A tyrosine sits on a helix of Chlamydia holo-[acyl-carrier-protein] synthase, in a site where other aromatic side chains mix with arginines and lysines. This enzyme is the target of a helical, 63-residue minibinder.

Target sequence: MFGIGTDIIEIDRIRRAYHTYGDRFLNKIFTKGEQAYCFSKSDPYASLAVRFAAKEAVSKALGTGIGKSLKWKEIEISRGTQHPQVSVPESLLALLEVKRILLSMSHCREYATAVAIAEVTNSSK

Starting binder: MSEEERKRIEALAREALADAREYLRTGKTKGISGSELFMRVLELVGAVLPPELIKQAWEVIDN

Folding the sequences together gives this model.
Amino acid sequence: MFGIGTDIIEIDRIRRAYHTYGDRFLNKIFTKGEQAYCFSKSDPYASLAVRFAAKEAVSKALGTGIGKSLKWKEIEISRGTQHPQVSVPESLLALLEVKRILLSMSHCREYATAVAIAEVTNSSK
Amino acid sequence: MSEEERKRIEALAREALADAREYLRTGKTKGISGSELFMRVLELVGAVLPPELIKQAWEVIDN
């Protein structure tokens, strides 16, 4: 059994939020590791936007949404060899009986999107 | 920006904040994603920058 979630956002909305709110915006939504990685890129806003979309997609795949059960910065998106990697609290994964989370991210000039799949531990059923 | 326009945007911001709080309570939106609702809150508050609405917006984001 699987949970699936997707999200899409305009990259410029992330850029404008950062322009308006500065580091307060970044520090509420992104981990320090995510910020360091994104700002190492020539276009940090595309990298930030895909991570914003990925966090929403992950929360949908888990069925929690972003709120009391799962907060923005408790979801961390990092690089993997083939696919981006997702970190969420292990206690939440155990509670929801989720084995792993798979994530794919992409962007074009104007939009960033992500798809997440949550695989449950009891896949024989 | 005129005073009437500022007050209208503040009213829209307060409405968006109320919608976001309801989403956090119920898990239900009015046909948009939770992330879209949160971005709309930030965008409306940012247009007028009233201190109390900024604080309320961050409490919703931080939940």

All structures and binding effects here are computed, not measured. Each candidate is made from, and compared with, the parent, meaning the best design so far. Residues belong to the binder unless marked as the target's.

## Candidate 1

Is G34->A/E43->D/K55->A likely to gain or lose affinity? It is predicted to lose a great deal, leaving no reliable bound structure. In the parent's second helix, G34 makes a backbone hydrogen bond to target E56 and E43 forms a salt bridge with target R13. K55 has no steady contact. The substitutions' separate effects are unresolved.

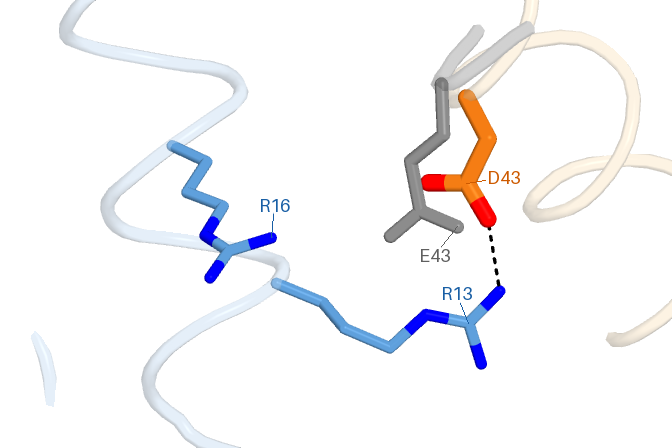
E43->D beside target R13 and R16, with the old side chain gray, the new orange and target residues blue. In every panel, a dashed line is a polar contact in that particular model; the text goes by what most predictions agree on, which may be fewer bonds.

## Candidate 2

Does M39->F/W58->D enhance, reduce or preserve affinity? Predicted affinity falls sharply, and the binder's placement becomes uncertain. M39 normally rests against target R13 and F52, and third-helix W58 against target Y21, R24, F25 and K28. Aspartate probably cannot replace that broad packing, while phenylalanine may crowd its neighbours.

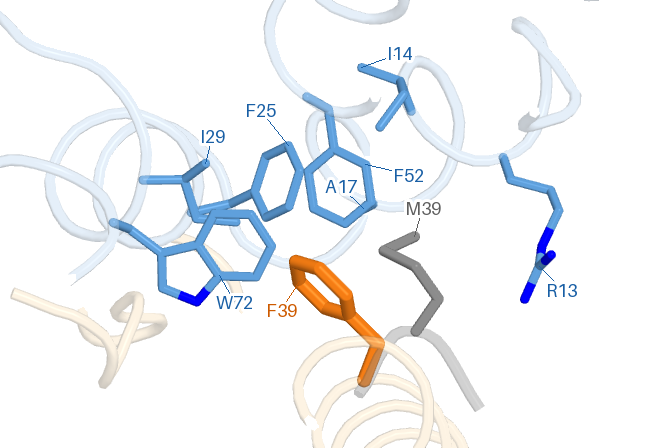
M39->F, laid onto the parent's pose, among target R13, F25 and F52.

## Candidate 3

Is the binder improved by G34->A/R40->P/L42->F? It appears not; modelled binding is far worse, with no dependable complex. R40 only grazes target R13, but proline could distort the second helix, which holds L42 against target Y21 and F25. The other substitutions may also contribute.

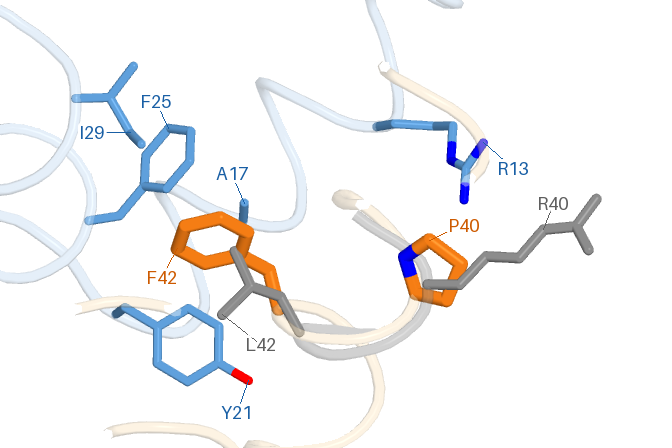
L42->F and R40->P near target R13, Y21 and F25.

## Candidate 4

What does E43->D alone do to complex formation? It is predicted to disfavour it. The salt bridge to target R13 survives, so the contacts leave the loss unexplained. The shorter acid may reach less comfortably in this parent.

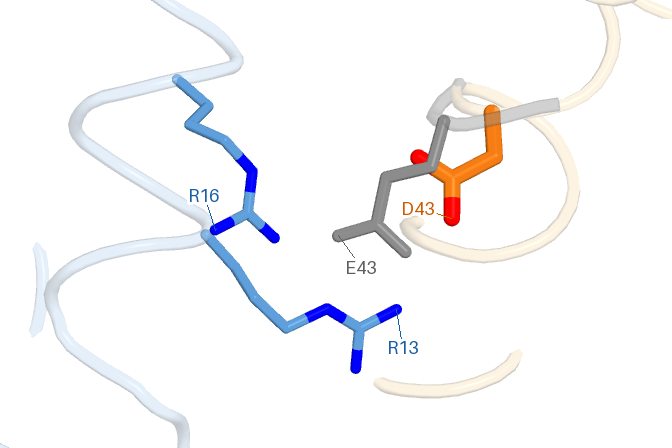
E43->D beside target R13 and R16.

## Candidate 5

Should R40->P/D62->E gain or lose affinity? A large loss is expected, with no convincing docking. Glutamate keeps the charge that pairs third-helix D62 with target K28, making the helix-breaking proline the likelier cause, though it is never tested alone.

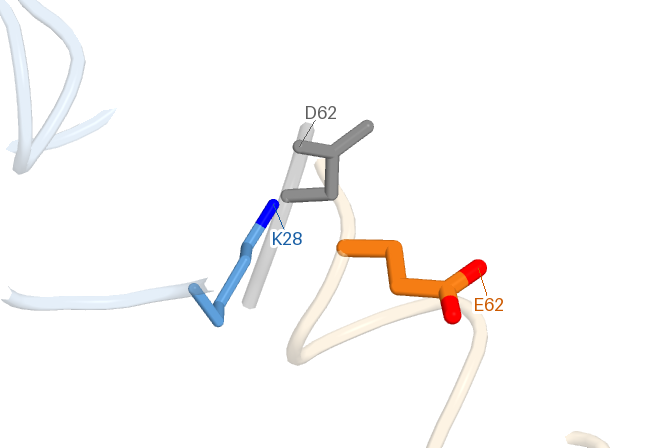
D62->E beside target K28.

## Candidate 6

Is E43->D/W58->Y affinity-enhancing, reducing or neutral? It is computed to be strongly reducing, and its contacts cannot be trusted. Both side chains shrink, which could loosen this parent's hold on target R13 and on the patch around target Y21.

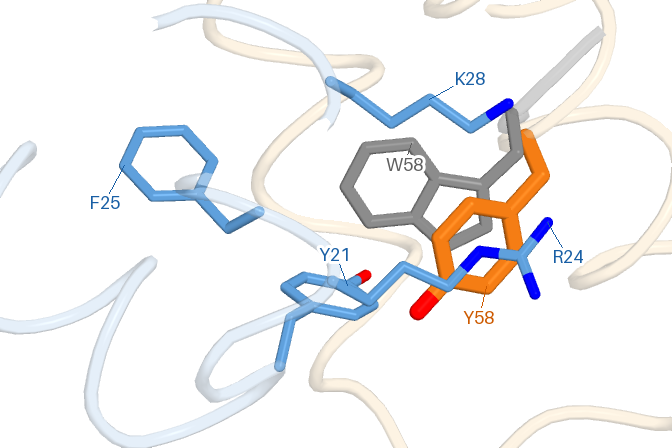
W58->Y, laid onto the parent's pose, with target Y21, R24, F25 and K28.

## Candidate 7

Does L24->Y/I61->R improve the binder? Apparently not; predicted binding worsens greatly, with no settled arrangement. First-helix L24 brushes target I66 and G67, and third-helix I61 brushes target K28, I29 and W72. Added bulk, or positive charge near that lysine, may be responsible.

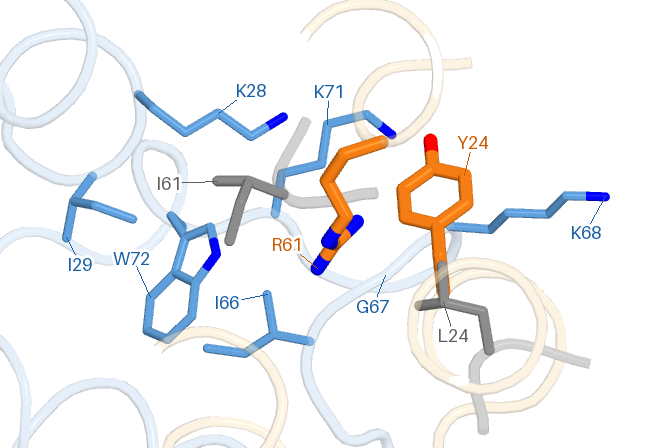
L24->Y and I61->R near target K28, I29, I66 and W72.

## Candidate 8

How does W58->Y alone affect complex formation? It is predicted to disfavour it strongly, leaving the binding mode uncertain. This parent seems to need tryptophan's larger ring to span target Y21, R24, F25 and K28.

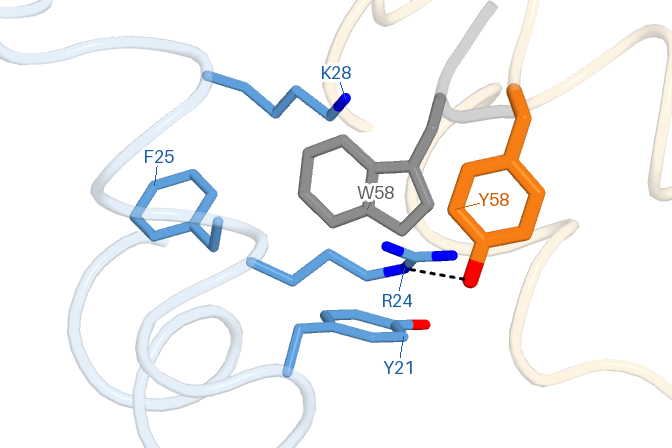
W58->Y with target Y21, R24, F25 and K28.

## Candidate 9

Is S33->D/L42->M/D62->L likely to gain or lose affinity? A loss is predicted. Loop residue D33 pairs with target K60 but approaches the like charges of target D7 and E56. L62 gives up the salt bridge to target K28, whereas M42 keeps leucine's contacts, so electrostatics is the plausible cause.

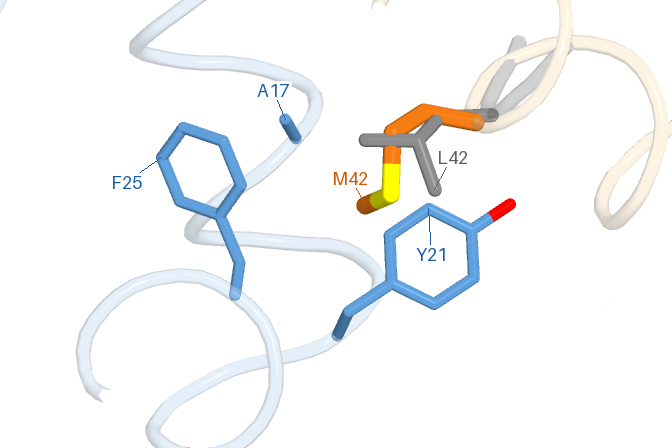
L42->M beside target A17, Y21 and F25.

## Candidate 10

Does A47->E enhance, reduce or preserve affinity? Computed affinity stays about the same. Neither side chain at this second-helix position steadily touches the target, and a new backbone hydrogen bond from S35 to target E56 brings no evident benefit. The starting design remains the parent.

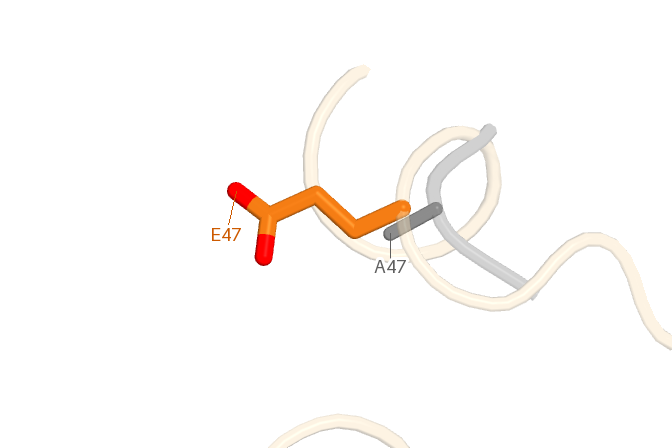
A47->E, with no target residue close enough to draw.

## Candidate 11

Is the binder improved by Y23->F/L49->Q/V60->I? It appears so, with a large predicted gain. First-helix Y23 only skims target G65 and I66, whereas F23, lacking the hydroxyl, settles against target G67 in the same loop. Position 49 still grazes target T20, and position 60 still lacks steady contact.

Elsewhere, S33 gains a hydrogen bond to target E56, S35 shifts its packing from target F52 and E56 to target I66, and M39 trades target R13 for target F25. No single substitution can take the credit; all three carry forward.

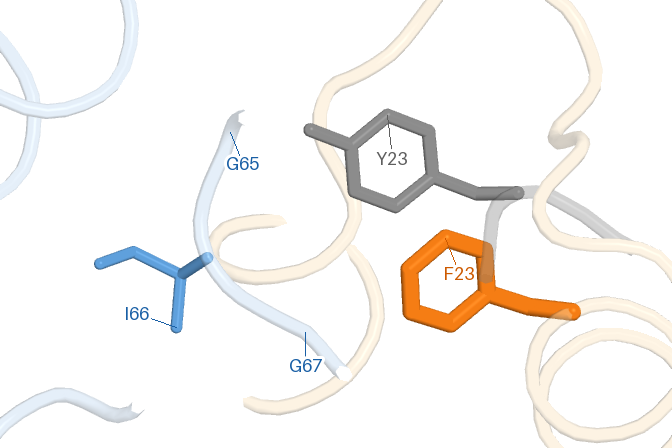
Y23->F beside target G65, I66 and G67.

## Candidate 12

What does E43->S/G46->L do to complex formation? It is predicted to hinder it severely, and no credible complex emerges. Serine cannot form the salt bridge to target R13. Leucine may obstruct the close approach that lets the G46 backbone hydrogen-bond to target Y21.

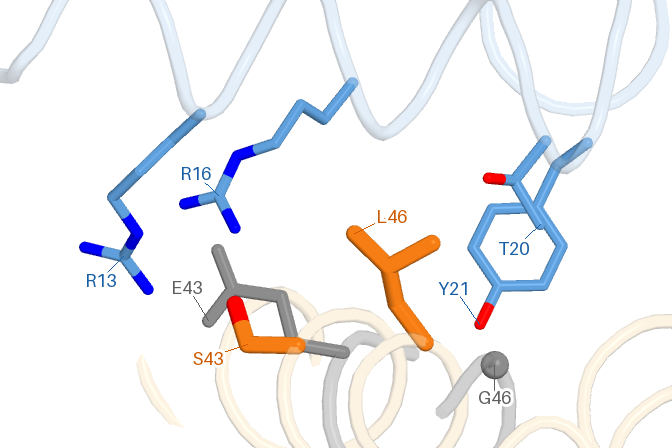
G46->L and E43->S near target R13, R16, T20 and Y21.

## Candidate 13

Should V45->E/D62->Y gain or lose affinity? It is expected to lose heavily, with no reliable placement. Tyrosine removes the charge that pairs D62 with target R24 in this parent, and glutamate puts a possibly unwelcome charge where V45 brushes target Y21.

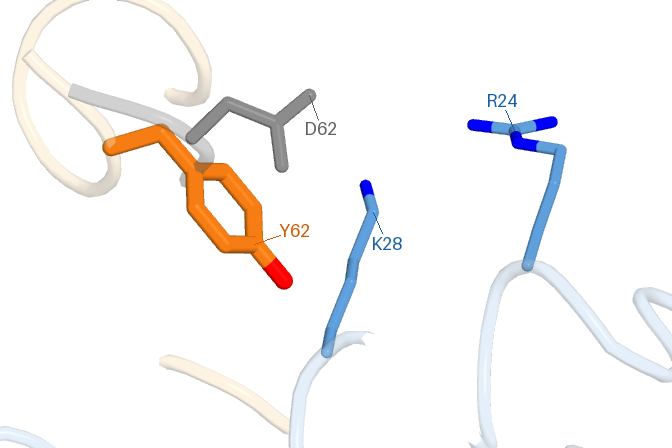
D62->Y beside target R24 and K28.

## Candidate 14

Is I54->L affinity-enhancing, reducing or neutral? It is predicted to be enhancing, and carries forward. Third-helix I54 has no steady contact, while leucine, branching farther from the backbone, lightly touches target Y21.

F38 gains packing against target F25 and K28, and R25 a backbone hydrogen bond to target K68. Packing is lost between F23 and target G67, S35 and target I66, and W58 and target F25. The benefit may come from this wider resettling.

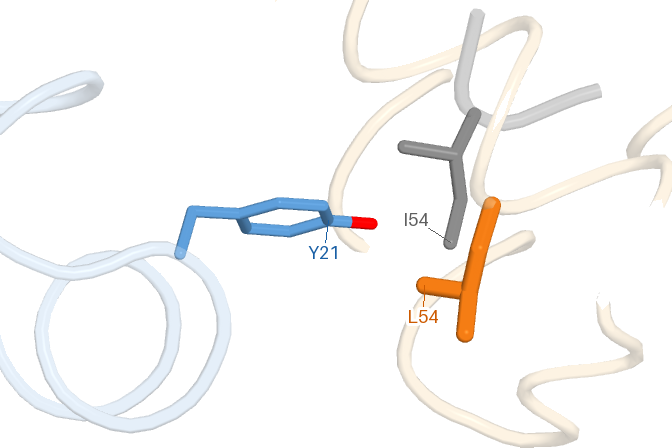
I54->L beside target Y21.

## Candidate 15

Does E43->W improve the binder? Apparently not; modelled binding is much worse. Tryptophan lies against target R13 and R16 but loses glutamate's salt bridge to target R13, suggesting that packing cannot replace negative charge here.

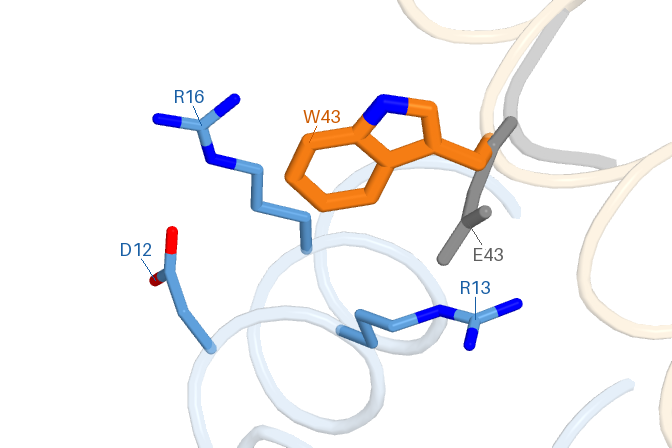
E43->W near target D12, R13 and R16.

## Candidate 16

How does E43->D/W58->Y affect complex formation in the present parent? It is predicted to favour it, and both substitutions carry forward. D43 forms salt bridges with target R13 and R16, where E43 paired only with the former. Y58 keeps tryptophan's packing against target Y21 and R24, and I61 gains a backbone hydrogen bond to target K28.

This reverses the result of candidate 6. With the intervening substitutions, W58 already covers less of the target, so a smaller ring may now suffice, and aspartate may be better placed between the arginines.

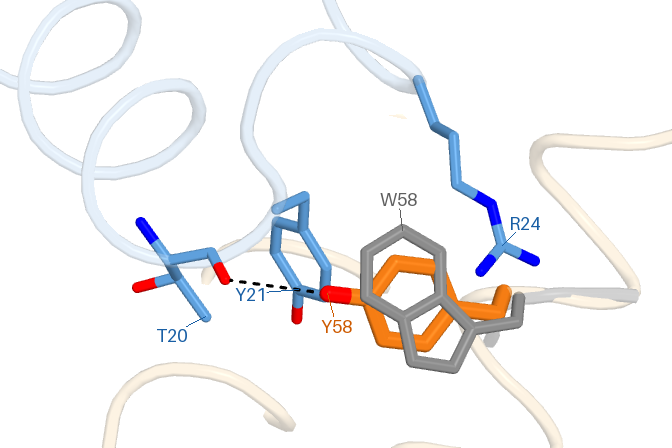
W58->Y with target T20, Y21 and R24.

## Candidate 17

Is F23->Y/L42->F likely to gain or lose affinity? A large loss is predicted. Y23 turns a light touch into packing against target G67 and a hydrogen bond to the target I66 backbone, while F42 retains leucine's contacts. S35 and M39 gain packing too, but F38 loses its packing against target F25 and K28. The bulkier F42 might displace it, though neither substitution is isolated.

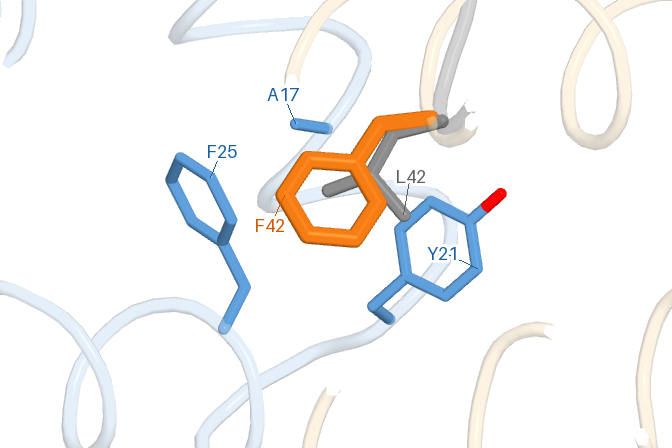
L42->F beside target A17, Y21 and F25.

## What the target wants

The best design is candidate 16, which carries Y23->F/E43->D/L49->Q/I54->L/W58->Y/V60->I and is predicted to bind far better than the start.

Final binder: MSEEERKRIEALAREALADAREFLRTGKTKGISGSELFMRVLDLVGAVQPPELLKQAYEIIDN

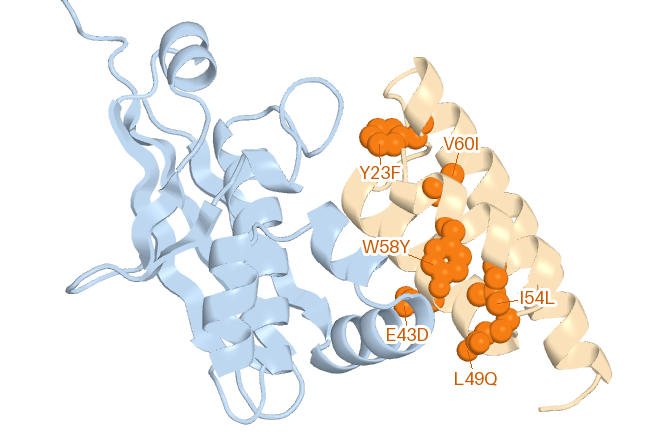
The final complex, with the target pale blue, the binder pale orange and changed side chains as orange spheres.

The predictions favour a hydrophobic centre, with F38, M39 and L42 covering target Y21, F25, F52 and W72. An aromatic residue at 58 joins I61 against target Y21 and R24, and leucine is preferred to isoleucine at 54. Around this centre, acids at 36, 43 and 62 pair with target arginines, serines at 33 and 35 hydrogen-bond to target E56, and glycine at 46 offers its backbone to target Y21.

They argue against removing the charge at 43. Less certainly, since these come with other substitutions, they disfavour proline in the second helix, extra bulk at 34, 42 or 46, and losing the acid at 62. The preferred sizes at 43 and 58 depend on the rest of the binder, so substitutions rejected in one parent can merit retesting in another.